The surface covered by this nanobody lay across several strands of Rof, a transcriptional antiterminator from Pseudomonadota, and took in a turn between them. It offered tyrosines and a leucine to pack against, with an aspartate to one side and backbone groups available for hydrogen bonds. All structures and binding effects described here were predicted by a model, and none should be taken as an experimental result.

The target sequence was: MTSTAAQYSPISCEFHDRLEDLATVRRPTQIHYRDADGLLQQRTETITDVYSLGGAEYLTLKTGETLRLDQLLEVDGEKLADY

The starting nanobody, numbered sequentially along its chain, was: EVQLVESGGRLVRTGGSLRLSCAASGSISSLKVMGWFRQAPGKEREVVALIDSSGNTIWHADFVKGRFTISRDNAKNTVYLQMNSLKPEDTAVYYCAANTYNSLKEYWGQGTQVTVSS

The first candidate carried N99V in CDR3, where Asn99 hydrogen-bonded to the backbone of Rof's Ser52. It ranked about level with the starting design, which remained the current lead. Val99 rested against target Tyr51, while binder Val33 lost touch with target Leu53. The new packing may have roughly offset what was given up.

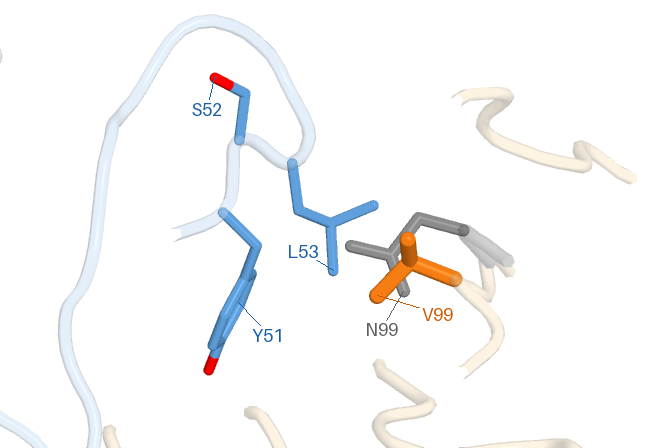
N99V beside Rof's Tyr51, Ser52 and Leu53, with the old side chain gray, the new one orange and target residues blue. The close-ups each come from a single predicted structure, whose polar contacts are dashed; only those that persist from model to model count as bonds in the text.

Next came W59Y in CDR2. The tryptophan lay against Rof's Tyr58 and Arg68 and hydrogen-bonded to its Gln71. This substitution was expected to hurt. The model could not place the variant reliably, but a smaller ring plausibly could not supply both the packing and the bond.

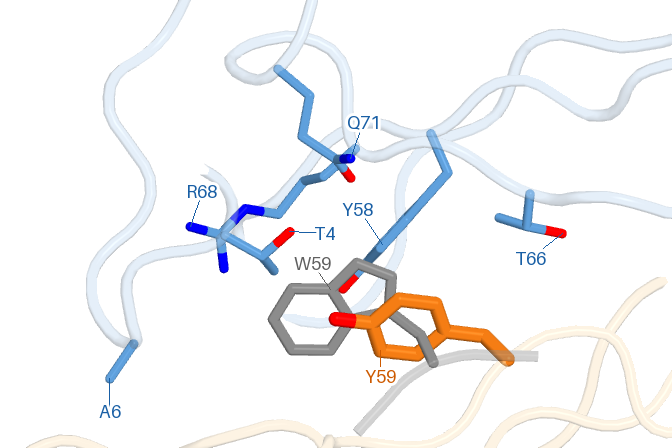
W59Y among target residues including Tyr58, Arg68 and Gln71.

With N99F, an aromatic ring replaced the amide that bonded to the backbone of target Ser52. The candidate ranked far lower. No dependable pose emerged; since valine had been tolerated, the ring may simply have been too large.

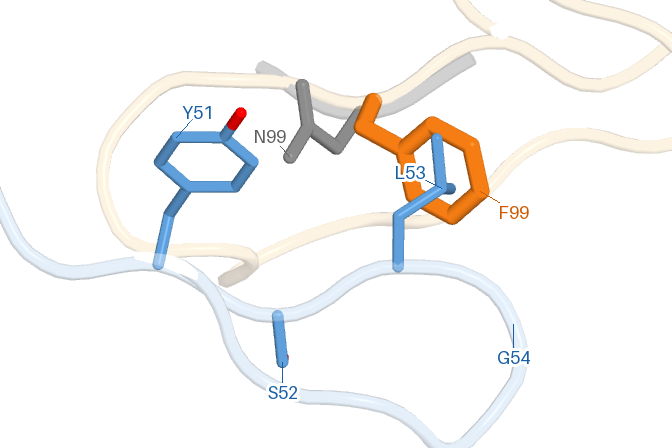
N99F laid onto the earlier pose, with Rof's Tyr51 through Gly54.

K32Y and E106H came together. In CDR1, Lys32 formed a salt bridge with Rof's Asp49 and leaned on its Tyr51; in CDR3, Glu106 touched Rof's Leu53 and bonded to its Gly54 backbone. The pair was expected to hurt badly. The binding geometry became uncertain, perhaps because polar contacts were disturbed in both loops, though neither substitution could be blamed alone.

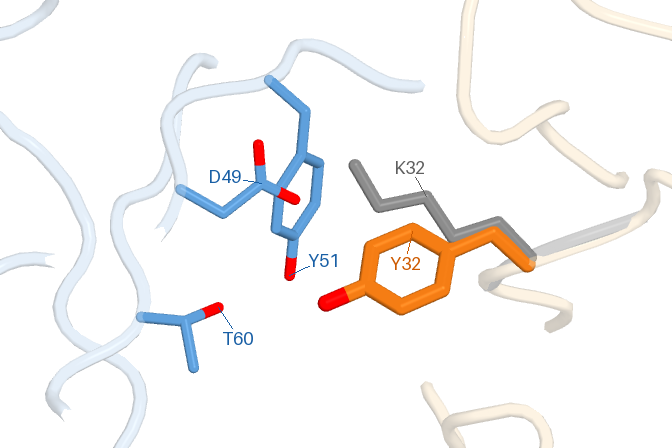
K32Y overlaid on the earlier pose, near Rof's Asp49, Tyr51 and Thr60.

K32G by itself removed the side chain that reached target Asp49 and Tyr51. It ranked lower than the current lead. There was no trustworthy pose to inspect, but losing a salt bridge with nothing in exchange was a likely cost.

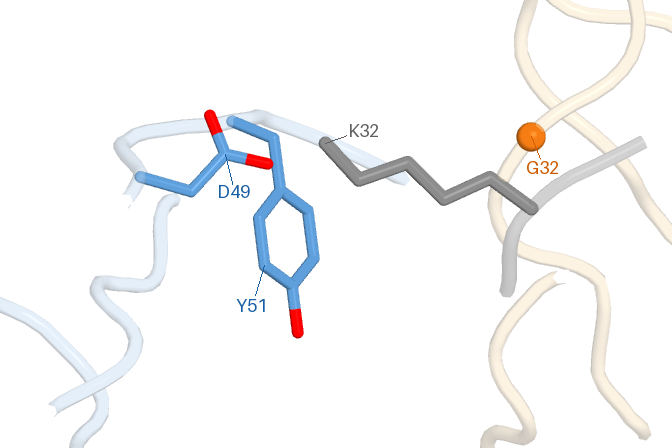
K32G beside target Asp49 and Tyr51.

Another candidate combined L50F, at a CDR2 leucine resting on Rof's Tyr58, with N99M, at the asparagine bonded to Rof's Ser52. Together they were expected to hurt. Phe50 met target Leu53 and Tyr58, Met99 met target Tyr51 and Leu53, and binder Ile58 reached target Thr66. However, the nanobody's Val33 came away from Rof's Tyr51, and its Phe37 from Rof's Leu53. The larger side chains may have displaced packing that was already useful.

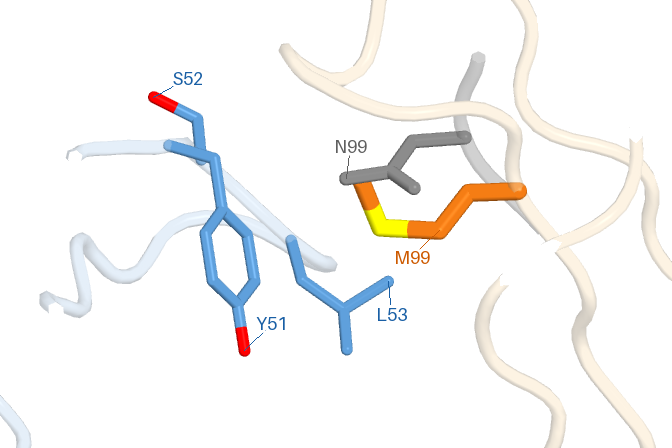
N99M with Rof's Tyr51, Ser52 and Leu53.

G55S altered a CDR2 glycine that had no consistent contact with Rof. The candidate ranked higher and became the current lead. Ser55 made no lasting contact either, but binder Thr57 now touched target Gly64 and hydrogen-bonded to target Thr66, suggesting an indirect effect on the loop's shape. Binder Asp52 also ended up near target Asp49, bringing like charges together.

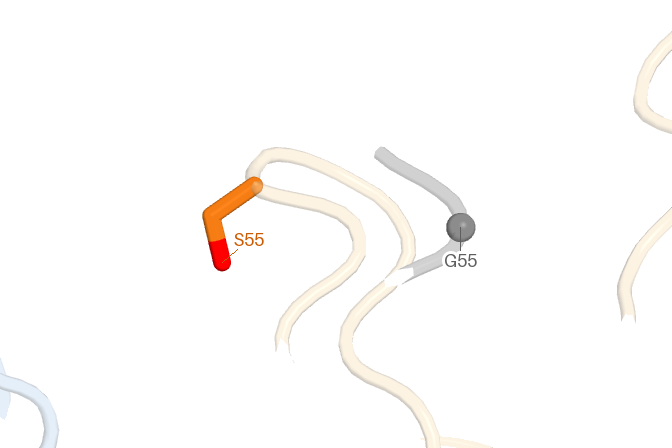
G55S, with the old binder laid onto the new pose and no target residue near enough to draw.

On that background, K32G was paired with D52H. Lys32 still formed its salt bridge to Rof's Asp49, and binder Asp52 sat near the same carboxylate. The combination was expected to help, and both substitutions were carried forward. Gly32 had no stable partner, but His52 hydrogen-bonded to target Asp49 and nestled against it and Rof's Tyr51 and Thr60. Binder Ala97 also gained contact with target Leu53. Trading repulsion for a hydrogen bond may have made the lysine dispensable, although D52H was never tried alone.

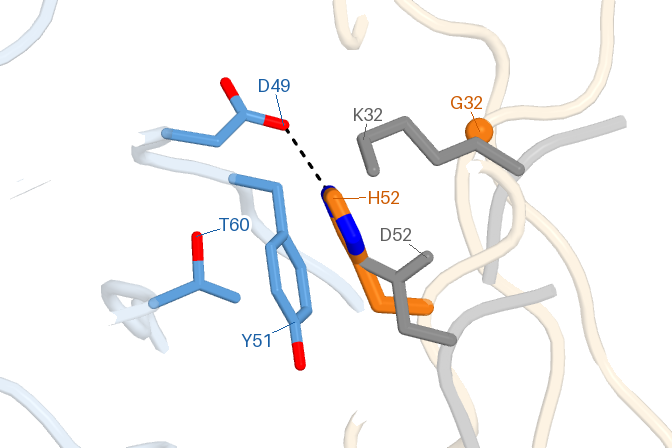
D52H and K32G near target Asp49, Tyr51 and Thr60.

V33L lengthened a CDR1 side chain that sat against Rof's Tyr51 and Leu53. It ranked far below the current lead. The pose shifted, with Leu33 touching target Tyr51 and Tyr58. New contacts formed with Rof's Thr4 and Gly64, but binder His52 let go of target Asp49, and binder Ala97 of target Leu53. One extra carbon apparently sufficed to push the nanobody out of register.

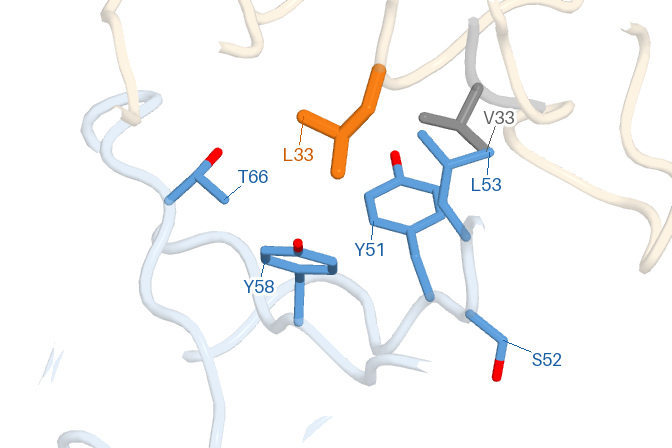
V33L with target residues including Tyr51, Leu53 and Tyr58.

L50I and N99T then changed the leucine on Rof's Tyr58 and the asparagine bonded to its Ser52 backbone. A lower ranking followed. Ile50 spread across target Tyr51, Leu53 and Tyr58, and Thr99 also touched that leucine, while binder Val33 and Ala97 lost it. The rearranged packing probably did not repay the missing hydrogen bond, though the substitutions' effects could not be separated.

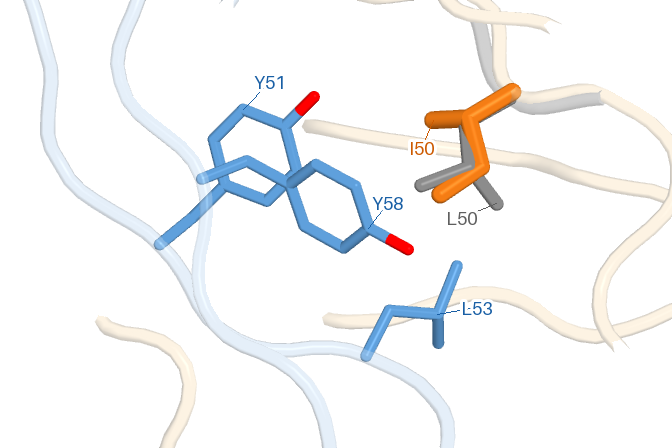
L50I beside Rof's Tyr51, Leu53 and Tyr58.

The next candidate joined V33L to I58T. Binder Val33 contacted target Tyr51 and Leu53, while Ile58 in CDR2 only grazed target Thr66. This pairing was expected to hurt. Thr58 found no regular partner, and Leu33 again lay on Rof's Tyr51 and Tyr58 in a shifted pose. Binder His52 switched its hydrogen bond from target Asp49 to Tyr51, and binder Thr57 from target Thr66 to the Gly64 backbone. The repeated shift pointed to the leucine as a likely cause.

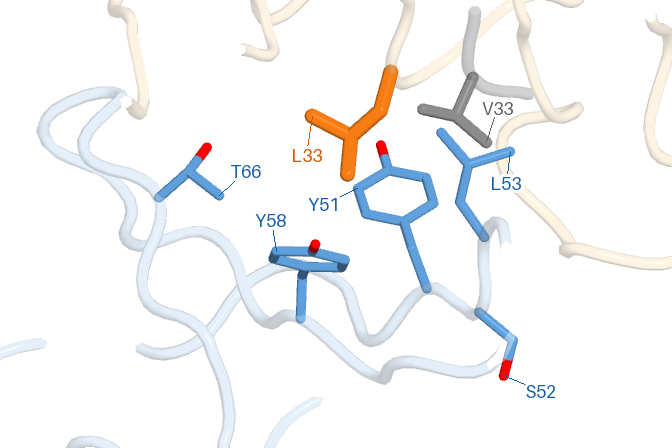
V33L in the paired candidate, near Rof's Tyr51, Leu53, Tyr58 and Thr66.

E106Q neutralized the glutamate that lay on target Leu53 and bonded to the target Gly54 backbone. The candidate ranked much lower. Gln106 kept both interactions, so the contacts did not explain the result. The negative charge may have mattered, since a carboxylate generally accepts hydrogen bonds more strongly than an amide.

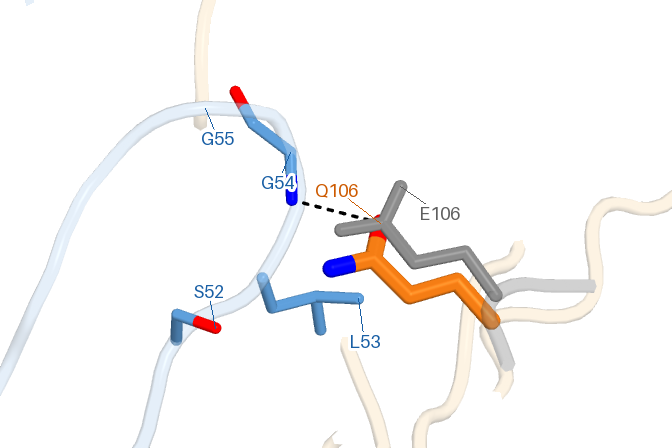
E106Q alongside Rof's Ser52 through Gly55.

T57G removed the CDR2 side chain that touched Rof's Gly64 and bonded to its Thr66. The substitution was expected to help, and this candidate became the current lead. Gly57 merely brushed those residues, but framework Asp62 on the nanobody gained a hydrogen bond to target Thr4. Less bulk or a freer backbone may have let the neighboring segment settle against Rof.

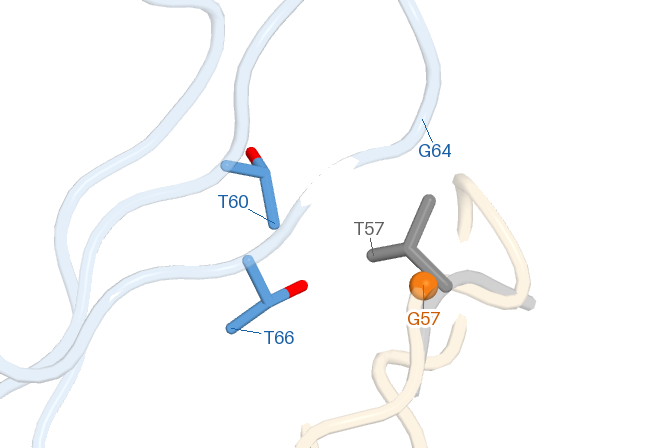
T57G near target Thr60, Gly64 and Thr66.

G57I placed a branched hydrocarbon where glycine had skimmed target Gly64 and Thr66. It ranked far lower. Ile57 pressed on Rof's Gly64 and Glu65, but binder Asp62 lost its bond to target Thr4, and binder Val33 and Trp59 parted from target Leu53 and Leu67, respectively. Local packing seemed to come at the expense of the wider fit.

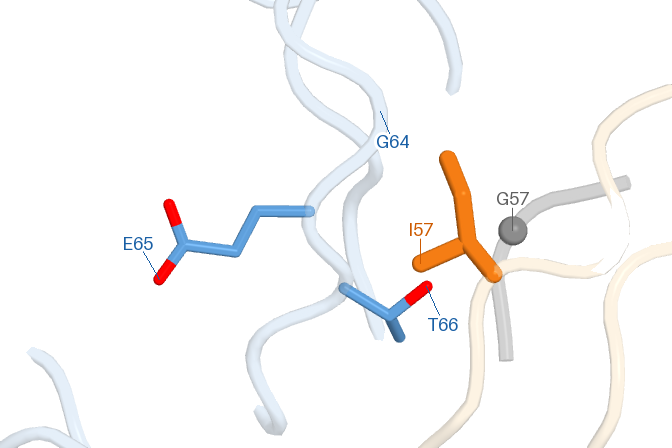
G57I beside Rof's Gly64, Glu65 and Thr66.

I58T was then combined with A97W. Binder Ile58 lay at the fringe of target Thr66, and Ala97 in CDR3 rested on target Leu53. These substitutions were expected to hurt severely. The model found no convincing pose. A tryptophan crowding an alanine's space seemed the likelier cause, but neither change was tested alone.

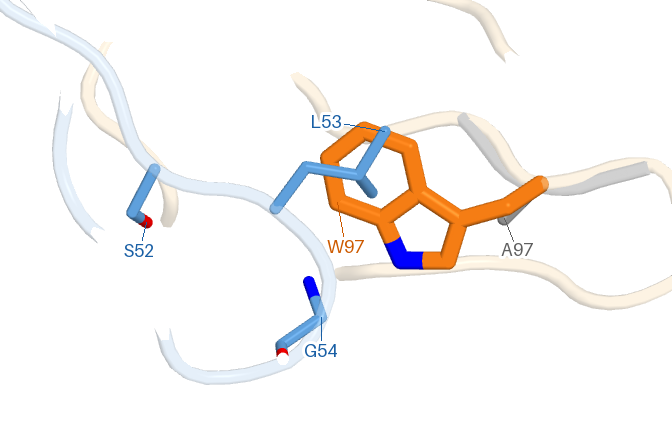
A97W superimposed on the earlier pose, with target Ser52, Leu53 and Gly54.

G57L put leucine in place of the glycine lightly touching Rof's Gly64 and Thr66. The candidate ranked below the current lead. Leu57 contacted target Thr60 and Gly64, and the backbone of binder Ile58 bonded to target Thr66. Those gains did not account for the drop, but glycine had now outranked threonine, isoleucine and leucine, suggesting that this position needed space or flexibility.

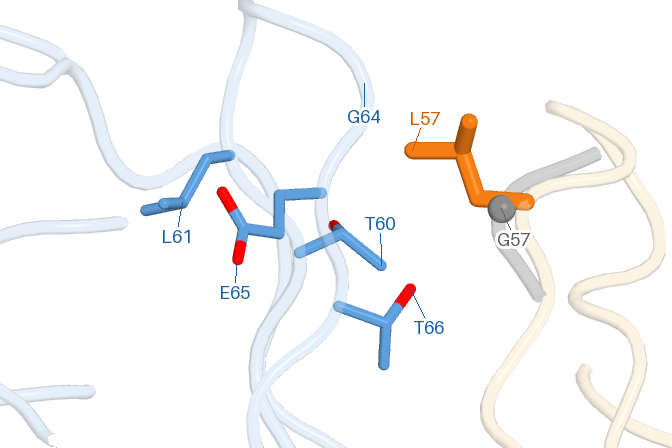
G57L among target residues including Thr60, Gly64 and Thr66.

The best design overall carried K32G, D52H, G55S and T57G. It ranked far higher than the start, with a confidently predicted interface, and its sequence was: EVQLVESGGRLVRTGGSLRLSCAASGSISSLGVMGWFRQAPGKEREVVALIHSSSNGIWHADFVKGRFTISRDNAKNTVYLQMNSLKPEDTAVYYCAANTYNSLKEYWGQGTQVTVSS

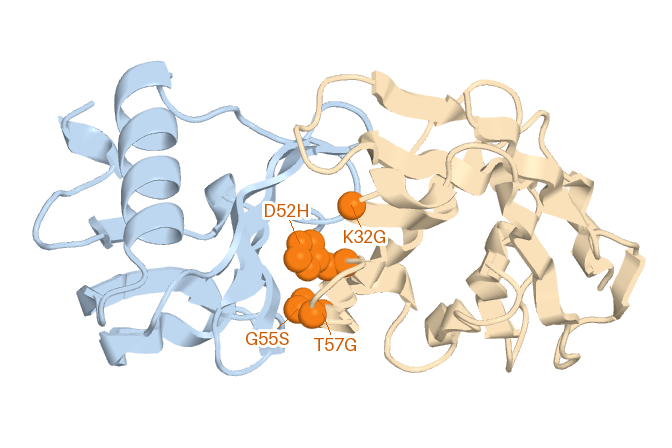
The final complex, with Rof pale blue, the nanobody pale orange and side chains that differ from the start as orange spheres.

What the predictions favored was a close hydrophobic fit around Rof's Tyr51, Leu53, Gly54 and Tyr58. The nanobody supplied it with compact Val33 and Ala97, aliphatic Leu50, and the framework aromatics Phe37 and Trp108. Its Trp59 provided a broad ring spanning target Thr4, Tyr58 and Thr66 through Arg68, with a hydrogen bond to target Gln71.

Around that core, the favored design matched polar groups. Binder His52 bonded to target Asp49, binder Asn99 and Ser103 to target Ser52, negatively charged binder Glu106 to the target Gly54 backbone, and binder Asp62 to target Thr4. In CDR2, serine was preferred at 55 and glycine at 57, despite little direct contact.

The predictions argued against leucine at binder position 33, bulk at 57, 99 and probably 97, shrinking Trp59 or neutralizing Glu106. They also suggested giving Rof's Asp49 a complementary partner and keeping acids away from it. Extra packing tended to rank lower whenever it unseated contacts already in place.